User: How can a small helical binder cover exposed hydrophobic side chains on a target's strands and loops while accommodating the charges around them? The target is the XerD-like tyrosine recombinase of Streptococcus pneumoniae serotype 2.

Target sequence: MRDRISAFLEEKQGLSVNSKQSYKYDLEQFLDMVGERISETSLKIYQAQLANLKISAQKRKISACNQFLYFLYQKGEVDSFYRLELAKQAEKKTEKPEILYLDSFWQESDHPEGRLLALLILEMGLLPSEILAIKVADINLDFQVLRISKASQQRIVTIPTALLSELEPLMGQTYLFERGEKPYSRQWAFRQLESFVKEKGFPSLSAQVLREQFILRQIENKVDLYEIAKKLGLKTVLTLEKYR

Starting 66-residue minibinder: MPPRLTRRQRRRLRRAIRELKRHGVPVDADIGLFLLAEILTDPNPNGTRLTRDEAIAVFEAALREE

Predicted structure:
Amino acid sequence: MRDRISAFLEEKQGLSVNSKQSYKYDLEQFLDMVGERISETSLKIYQAQLANLKISAQKRKISACNQFLYFLYQKGEVDSFYRLELAKQAEKKTEKPEILYLDSFWQESDHPEGRLLALLILEMGLLPSEILAIKVADINLDFQVLRISKASQQRIVTIPTALLSELEPLMGQTYLFERGEKPYSRQWAFRQLESFVKEKGFPSLSAQVLREQFILRQIENKVDLYEIAKKLGLKTVLTLEKYR
Amino acid sequence: MPPRLTRRQRRRLRRAIRELKRHGVPVDADIGLFLLAEILTDPNPNGTRLTRDEAIAVFEAALREE
């Protein structure tokens, strides 16, 4: 099995010498922990050990291991396509999320930017990166339409009537959220959202959880999964099936 | 009531719909409304004003022709 690390790294294109050495170190440590027989049980033990590391280190090791596991699967060295996940993400997937009571989000806040961010995620299913890229030219309040750009693709979505009065007073000149005619960073958006949800008594709410709340509420209201996927900019409904 | 777009505006709308269809984009009411918003917000508009419902009707008529 360990000789397969060298074969894997030789097949990888576009990696620097330092990146290959980092992968090699991580994969050798991985095999030291799981042994020569890769199984669901040995992988769960390895994954649990990662929980003691910084999140960035967990992501790096998991990425390296998952690429190697896929390589082994393609070569017929393992019988199943095994995949590691972050401990918090795996735990989340085994727990069915509940619809939260968030009506207080519509009340006044000392953090109006964070409030608008939260409402855009909760009511429209937008990502923070998508929200920060919104230009004023992308918004039409009279027709209640908003253009969302993601990578090289665009979609047009409906602005809920309730958000019209929330958007208008906060719009910048070029961007919806701007500093000196430039968009704010994701770190800024995270800070604004965190301050707002903490004020409202939900200190653990993240953008990811709020987007889940959008999906859950759409399904509760009997919205078709293909329509939800369109609003989210997803090409298929496969990732939404788990919420049924 | 007759169409509320000028001949130039209607031509722009039809061209935009045709271009989107050529690229395989499903053209729905939201896309139609956004296209109309751009066409109607040109500098020095000709006084054409549509409600959202009127804009939907104009778009649906243009889409049916394409």
């Amino acid at each position: 099995m360990r000789d397969r690390i060298s074969a894997f790294l030789e097949e990888k294109q576009g990696l620097s010498v330092n990146s290959k050495q980092s992968y090699k170190y991580d994969l050798e440590q991985f095999l030291d922990m799981v042994g020569e027989r890769i199984s669901e049980t040995s992988l769960k033990i390895y994954q649990a050990q990662l929980a003691n590391l910084k999140i960035s280190a967990q992501k790096r090791k998991i990425s390296a291991c998952n690429q190697f596991l896929y390589f082994l699967y393609q070569k017929g060295e393992v019988d199943s396509f095994y995949r590691l996940e972050l401990a918090k993400q795996a735990e989340k997937k085994t727990e069915k999320p509940e619809i939260l009571y968030l009506d207080s989000f519509w009340q006044e806040s000392d953090h109006p930017e964070g409030r608008l961010l939260a409402l855009l995620i909760l009511e429209m299913g937008l990502l923070p990166s998508e929200i920060l890229a919104i230009k004023v030219a992308d918004i039409n309040l009279d027709f209640q339409v908003l253009r969302i750009s993601k990578a090289s693709q665009q979609r047009i979505v409906t602005i809920p009537t309730a958000l019209l009065s929330e958007l208008e007073p906060l719009m910048g000149q070029t961007y919806l959220f701007e500093r000196g005619e430039k968009p704010y960073s994701r770190q800024w958006a995270f800070r604004q959202l965190e301050s707002f949800v903490k004020e409202k008594g939900f200190p653990s709410l993240s953008a990811q959880v709020l987007r889940e709340q959008f999906i859950l509420r759409q399904i509760e209201n009997k919205v078709d999964l293909y329509e939800i996927a369109k609003k989210l900019g997803l090409k298929t409904v496969l990732t939404l099936e788990k919420y049924r | 009531m007759p169409p509320r777009l000028t001949r130039r505006q209607r031509r722009r709308l039809r061209r935009a719909i045709r271009e989107l269809k050529r690229h395989g984009v499903p053209v729905d009411a939201d896309i139609g409304l956004f296209l109309l918003a751009e066409i109607l917000t040109d500098p020095n508009p000709n006084g054409t004003r549509l409600t959202r419902d009127e804009a939907i009707a104009v778009f649906e008529a243009a889409l049916r022709e394409e």

Advisor: This design lays helix 2 across target F143, V145 and I156, with salt bridges from binder D28 to target K230 and binder E38 to target R147. Residues numbered above 66 are the target's, and all others named here are the binder's. Structures and binding effects alike are computed, with no experimental test.

User: Is L20A/D30P/I31V/E38Q predicted to reduce binding?

Advisor: No, predicted binding increases, and this becomes the reference for further mutations. P30 keeps aspartate's contact with target I156 but loses V145, V157 and the T158 hydrogen bond. V31 still meets I156, Q38 gives up the R147 salt bridge, and position 20 has no lasting contact. No single mutation can take credit from this comparison.

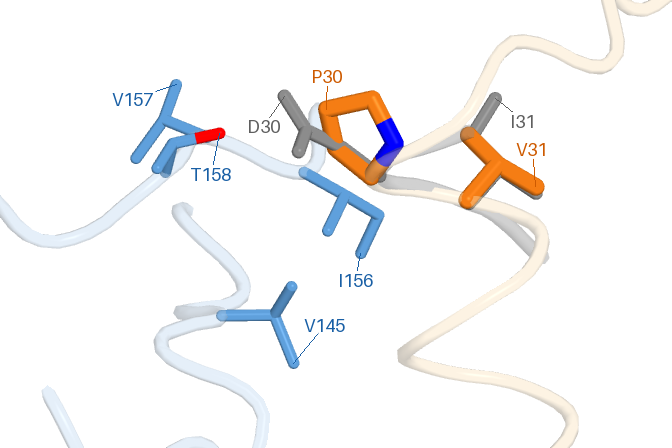
D30P and I31V beside target V145, I156, V157 and T158, with old side chains gray, new ones orange and target residues blue. These views use one predicted model apiece and draw its polar contacts as dashes; the text counts only contacts that most of the models share.

User: Describe the modeled binding consequence of K21R.

Advisor: None. Neither basic side chain engages the target from helix 1. Binder L50 gains contact with F143, but the reference stays.

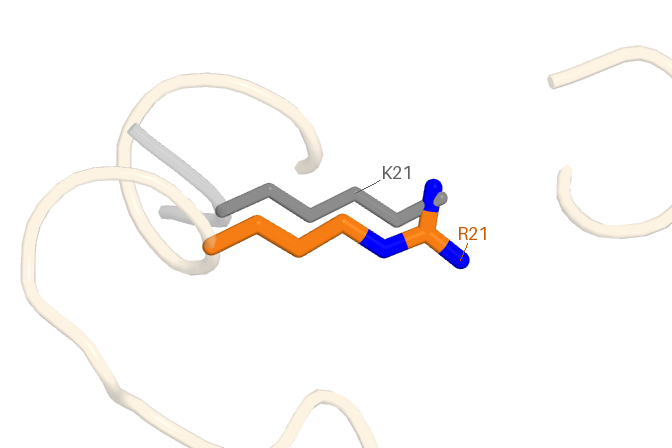
The K21R mutation, with no target residue close enough to draw.

User: Tell me whether T51F gains or loses predicted affinity.

Advisor: It loses predicted affinity. Both loop residues only graze target F143, so the ring adds little packing. Elsewhere, binder F34 loses contact with D138, which may contribute.

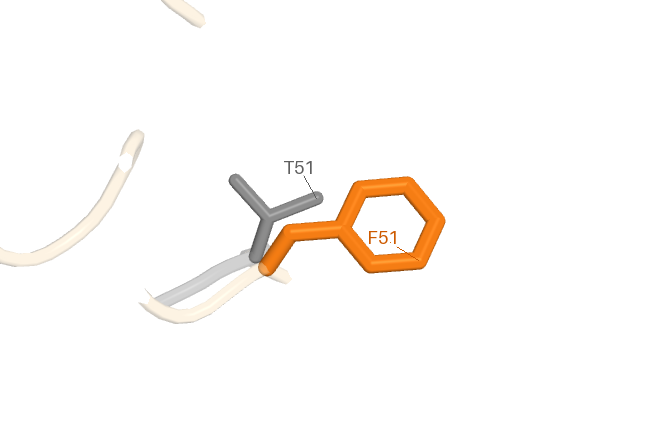
Close-up of T51F on the binder.

User: Does P30Y reduce computed binding?

Advisor: Yes, computed binding falls sharply. Proline rests against target I156, whereas the tyrosine variant cannot be placed reliably. A large ring may not fit this close to the strand.

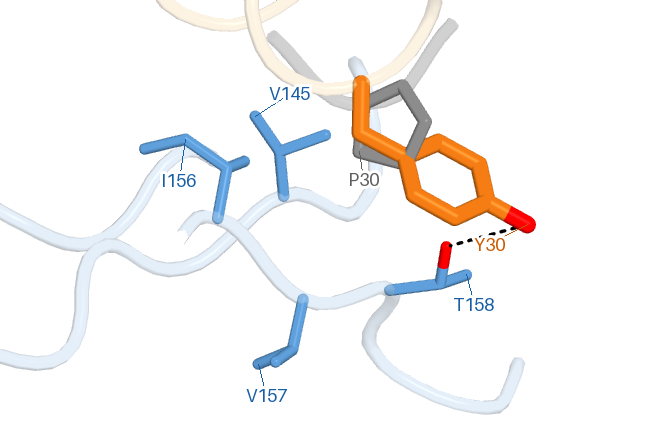
P30Y with target V145, I156, V157 and T158.

User: What is the expected effect of V31I on binding?

Advisor: None. Both branched side chains meet target I156, which seems to accept either size. Binder L36 and L50 gain contact with F143, yet the reference keeps valine.

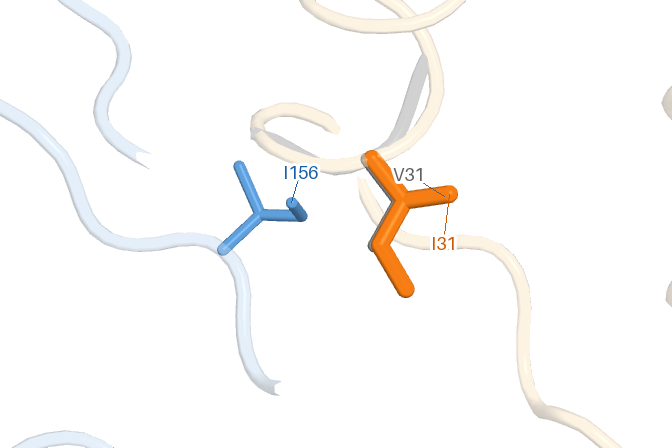
V31I beside target I156.

User: Does P30D/V31S/I39A/T51S gain or lose modeled affinity?

Advisor: Modeled affinity drops greatly, and no dependable pose emerges. Making both P30 and V31 polar plausibly spoils their packing against target I156. However, I39, without steady contact, and T51, brushing F143, change too, so the cause is unresolved.

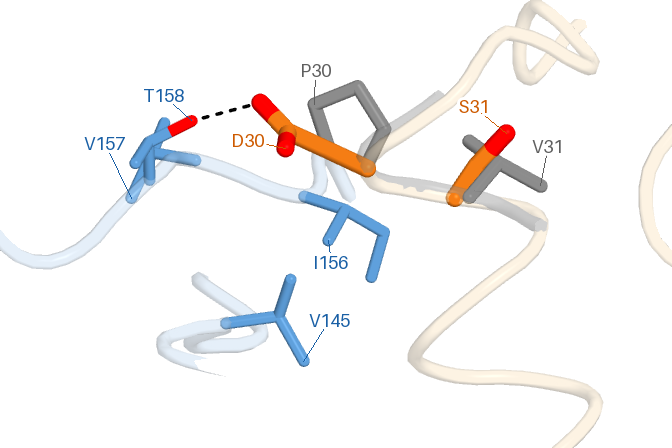
P30D and V31S with target V145, I156, V157 and T158.

User: Does P30D alone reduce predicted binding?

Advisor: Yes, predicted binding weakens. Aspartate keeps I156 and regains the T158 hydrogen bond, while binder L36 and L50 reach F143 and R49 pairs with D142. However, the D28 salt bridge to K230 disappears, as does R52 packing against F143 and Q144. Compact, nonpolar proline seems to suit this hydrophobic strand better, and probably helps the first variant.

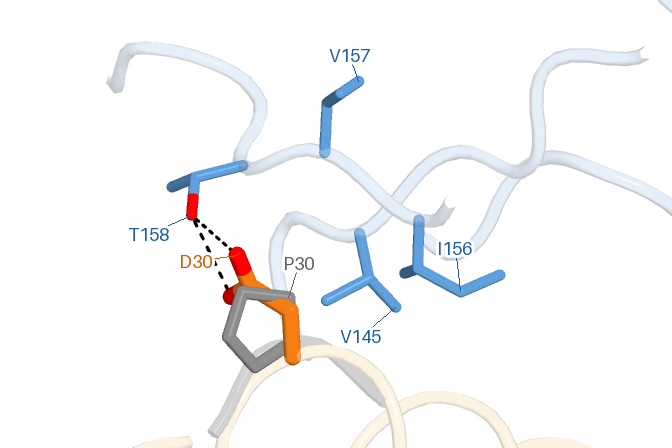
P30D facing target V145, I156, V157 and T158.

User: Sum up the computed binding consequence of F34V.

Advisor: Decline, and a large one. Phenylalanine spans target D138, V145, R147 and I156, while the valine variant has no trustworthy placement. Valine is probably too short to cover that surface.

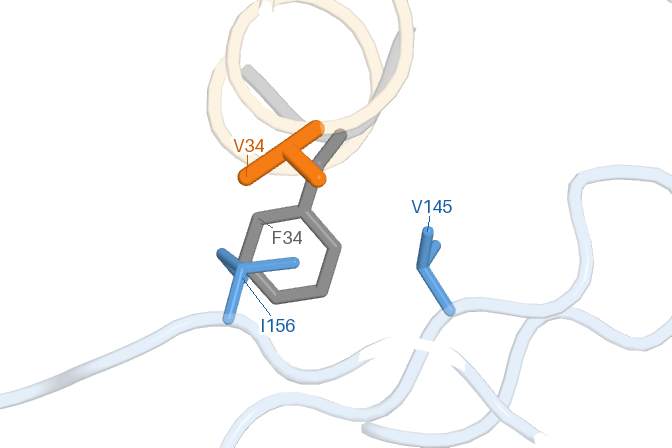
F34V with target V145 and I156, the old binder overlaid on the new pose.

User: Tell me whether T41A gains or loses expected affinity.

Advisor: It gains expected affinity and becomes the reference. Neither residue holds a target contact, so contacts do not explain this. Alanine's greater helix propensity might steady helix 2.

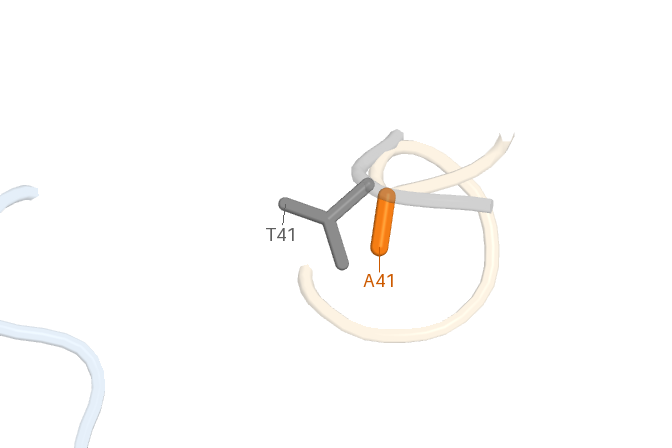
Close-up of the binder's T41A mutation.

User: Does H23R reduce modeled binding?

Advisor: No, modeled binding holds, and the reference is unchanged. Neither histidine nor arginine finds a steady target partner from this helix 1 position.

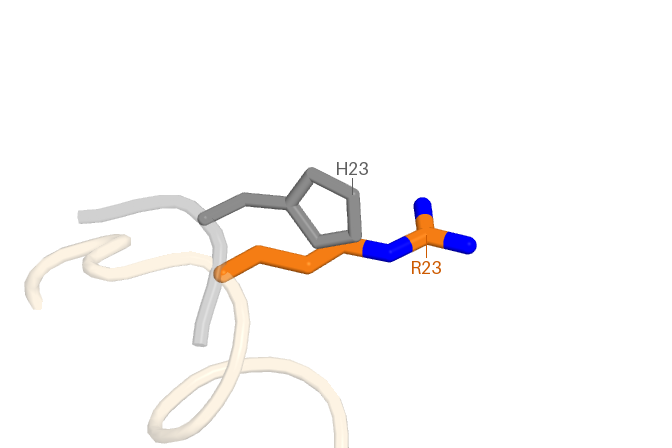
H23R, with no target residue near enough to show.

User: Give a verdict on the predicted binding consequence of R7P/P26D.

Advisor: Improvement. Both mutations enter the reference. Loop position 26, previously without a partner, now forms a salt bridge with target K230 alongside D28, and binder L36 gains contact with F143. Position 7 stays off the interface. The new charge pair is a plausible cause, though no variant isolates it.

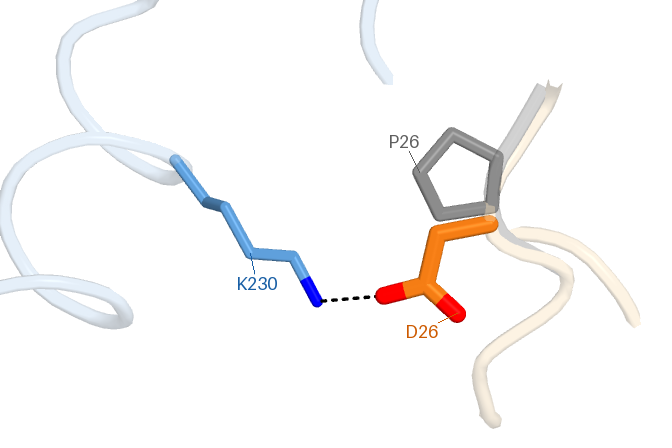
P26D beside target K230.

User: Does L40F gain or lose computed affinity?

Advisor: It loses computed affinity. Position 40 still meets target F143, but binder L36 and L50 lose that ring and F34 loses D138. D26 gains a hydrogen bond to Y226, while D28 approaches the like-charged E227. The bulkier side chain may disturb the shared packing around F143.

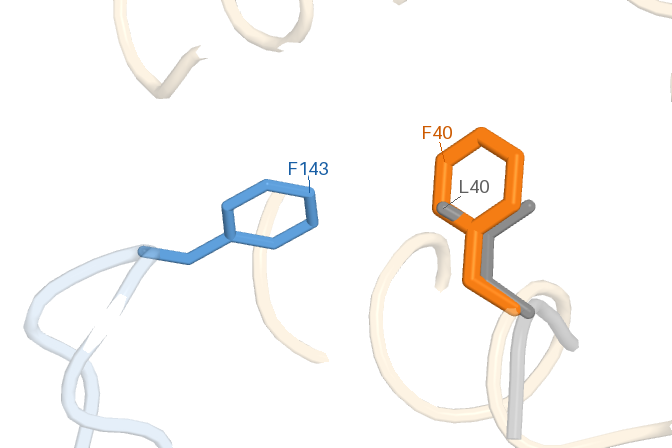
L40F beside target F143.

User: Is P30D/A37Y expected to reduce binding?

Advisor: Yes, expected binding falls. D30 keeps proline's current contacts with I156 and V157, adds V145, and hydrogen-bonds to T158. Y37 retains N140 and F143 and bonds to the A137 backbone. Binder R49 and R52 add polar contacts, but L33 loses F143. The new bonds may not repay the lost packing and the cost of burying polar groups.

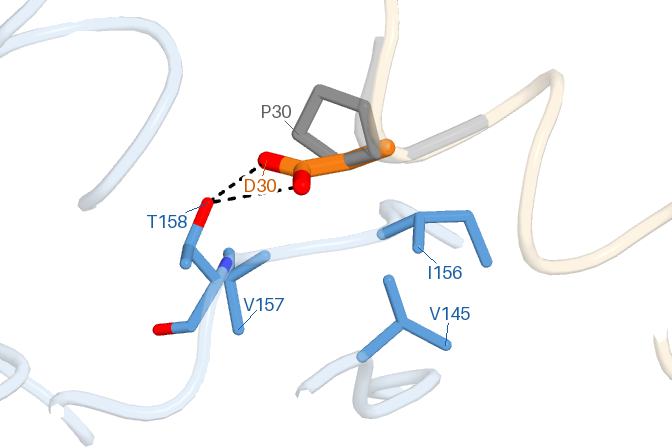
P30D against target V145, I156, V157 and T158.

User: Briefly, what is the modeled binding consequence of D28Y/P30W?

Advisor: A steep decline, with no reliable modeled pose. Tyrosine removes a charge that pairs with target K230, and tryptophan adds bulk where proline meets I156 and V157. Crowding would agree with P30Y, though either mutation could contribute.

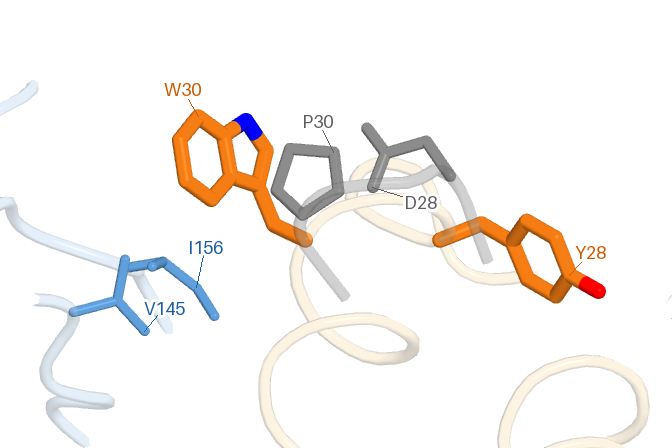
D28Y and P30W with target V145 and I156, the old binder overlaid on the new pose.

User: Tell me whether L33D/F34Y/L36Y/A55I gains or loses predicted affinity.

Advisor: Predicted affinity falls heavily, and the binder's placement becomes uncertain. In the reference, L33, L36 and A55 all touch target F143, while L33 and F34 share V145. Charge and extra bulk probably disrupt this nonpolar cluster, but their effects cannot be separated.

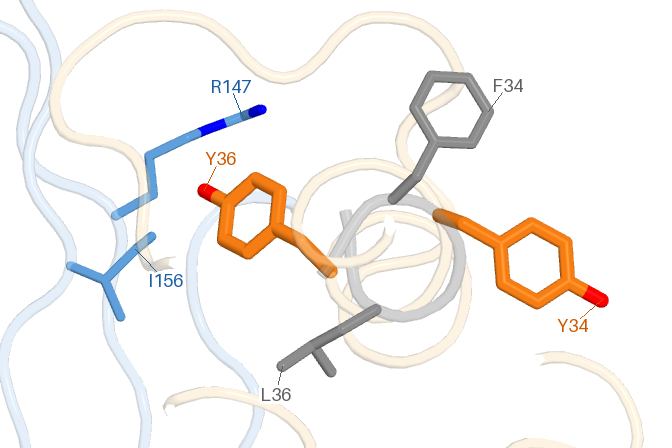
F34Y and L36Y with target R147 and I156, the old binder overlaid on the new pose.

User: Does P2R/L63T reduce computed binding?

Advisor: Yes, computed binding weakens. Neither position has a steady target contact before or after, although binder A37 loses N140. Replacing a helix 3 leucine might loosen the fold, but the contacts leave the cause unclear.

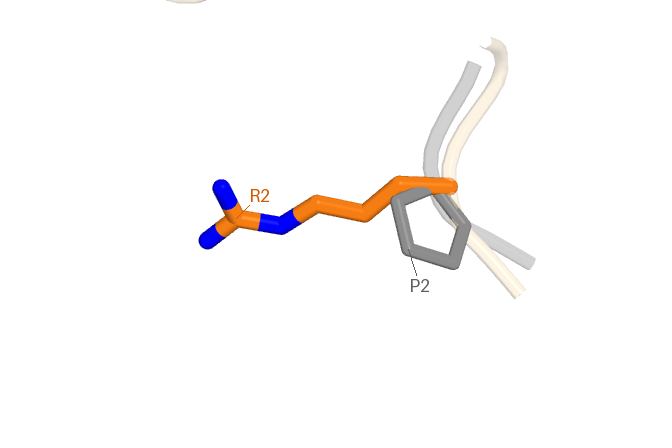
Close-up of P2R on the binder.

User: Describe the expected binding consequence of A29L/D42L.

Advisor: Improvement, though slight, and both mutations join the reference. Position 29 in helix 2 and loop position 42 lack lasting target contacts in either form, so the interface offers no direct explanation.

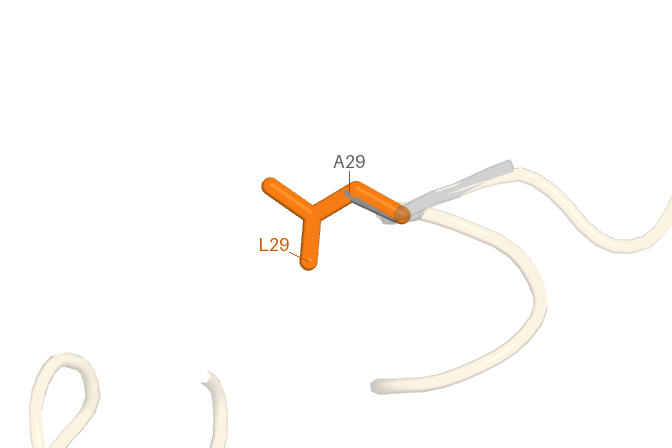
Close-up of the binder's A29L mutation.

User: Does L33W/R49N gain or lose modeled affinity?

Advisor: It loses a great deal of modeled affinity, leaving no convincing pose. L33 fits against target F143 and V145, whereas R49 only skims D142. An oversized tryptophan is the likelier cause, though it is not examined alone.

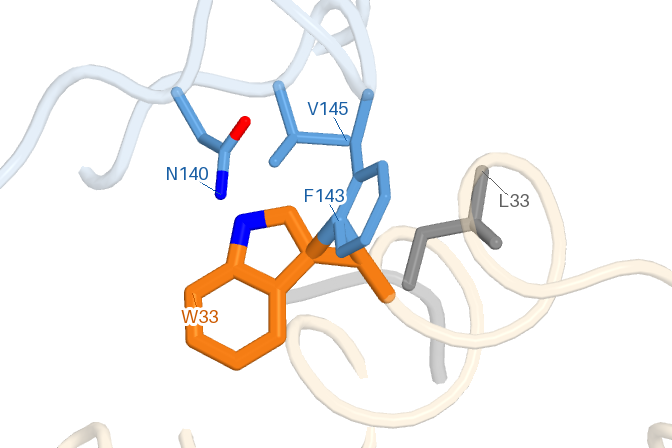
L33W with target N140, F143 and V145.

User: Is E66V predicted to reduce binding?

Advisor: No, predicted binding rises slightly, and valine is kept. The mutation removes an acidic side chain at the binder's C terminus, but neither residue steadily touches the target, leaving the gain unexplained.

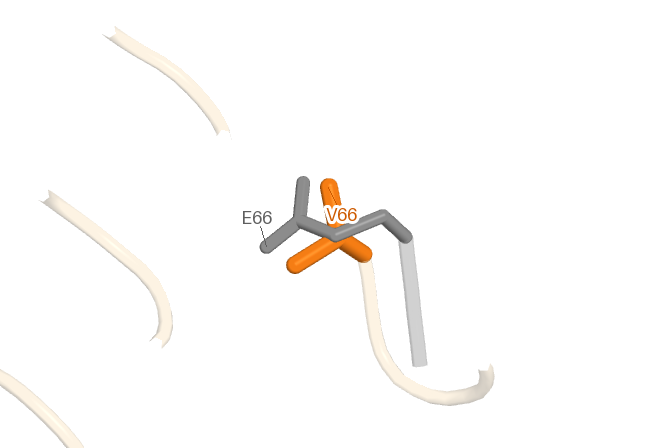
E66V, with no target residue close enough to draw.

User: Which design is best overall?

Advisor: The one carrying R7P/L20A/P26D/A29L/D30P/I31V/E38Q/T41A/D42L/E66V. It has a confidently modeled interface and is predicted to bind far better than the start.

Its sequence: MPPRLTPRQRRRLRRAIREAKRHGVDVDLPVGLFLLAQILALPNPNGTRLTRDEAIAVFEAALREV

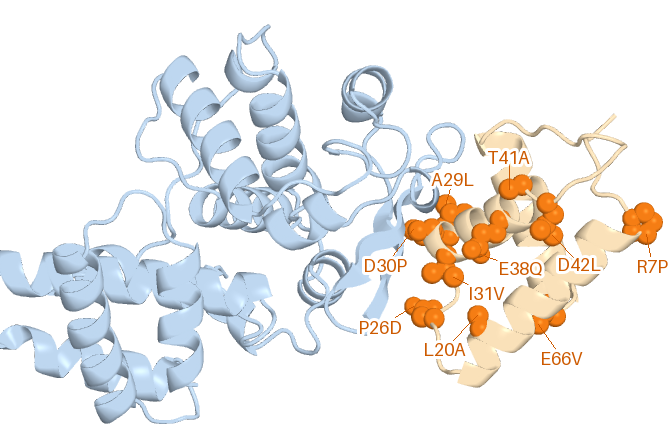
The whole final complex, with the target pale blue, the binder pale orange and side chains that differ from the start as orange spheres.

User: What does this target want from a binder?

Advisor: The predictions favor closely fitted hydrophobic packing with acidic residues at its edge. Target F143 is surrounded by binder leucines 33, 36, 40 and 50, the small A37 and A55, and R52, which also hydrogen-bonds to its backbone. Along the target strands, they favor aromatic F34 across V145, R147 and I156, compact P30 against I156 and V157, and valine or isoleucine at 31. Loop residues D26 and D28 both pair with target K230.

They disfavor aspartate or large rings at 30, shrinking F34 to valine and enlarging L40 to phenylalanine. Charge or bulk at 33 also looks risky, although that evidence comes only from combined mutations. At this site, extra hydrogen bonds do not guarantee stronger predicted binding.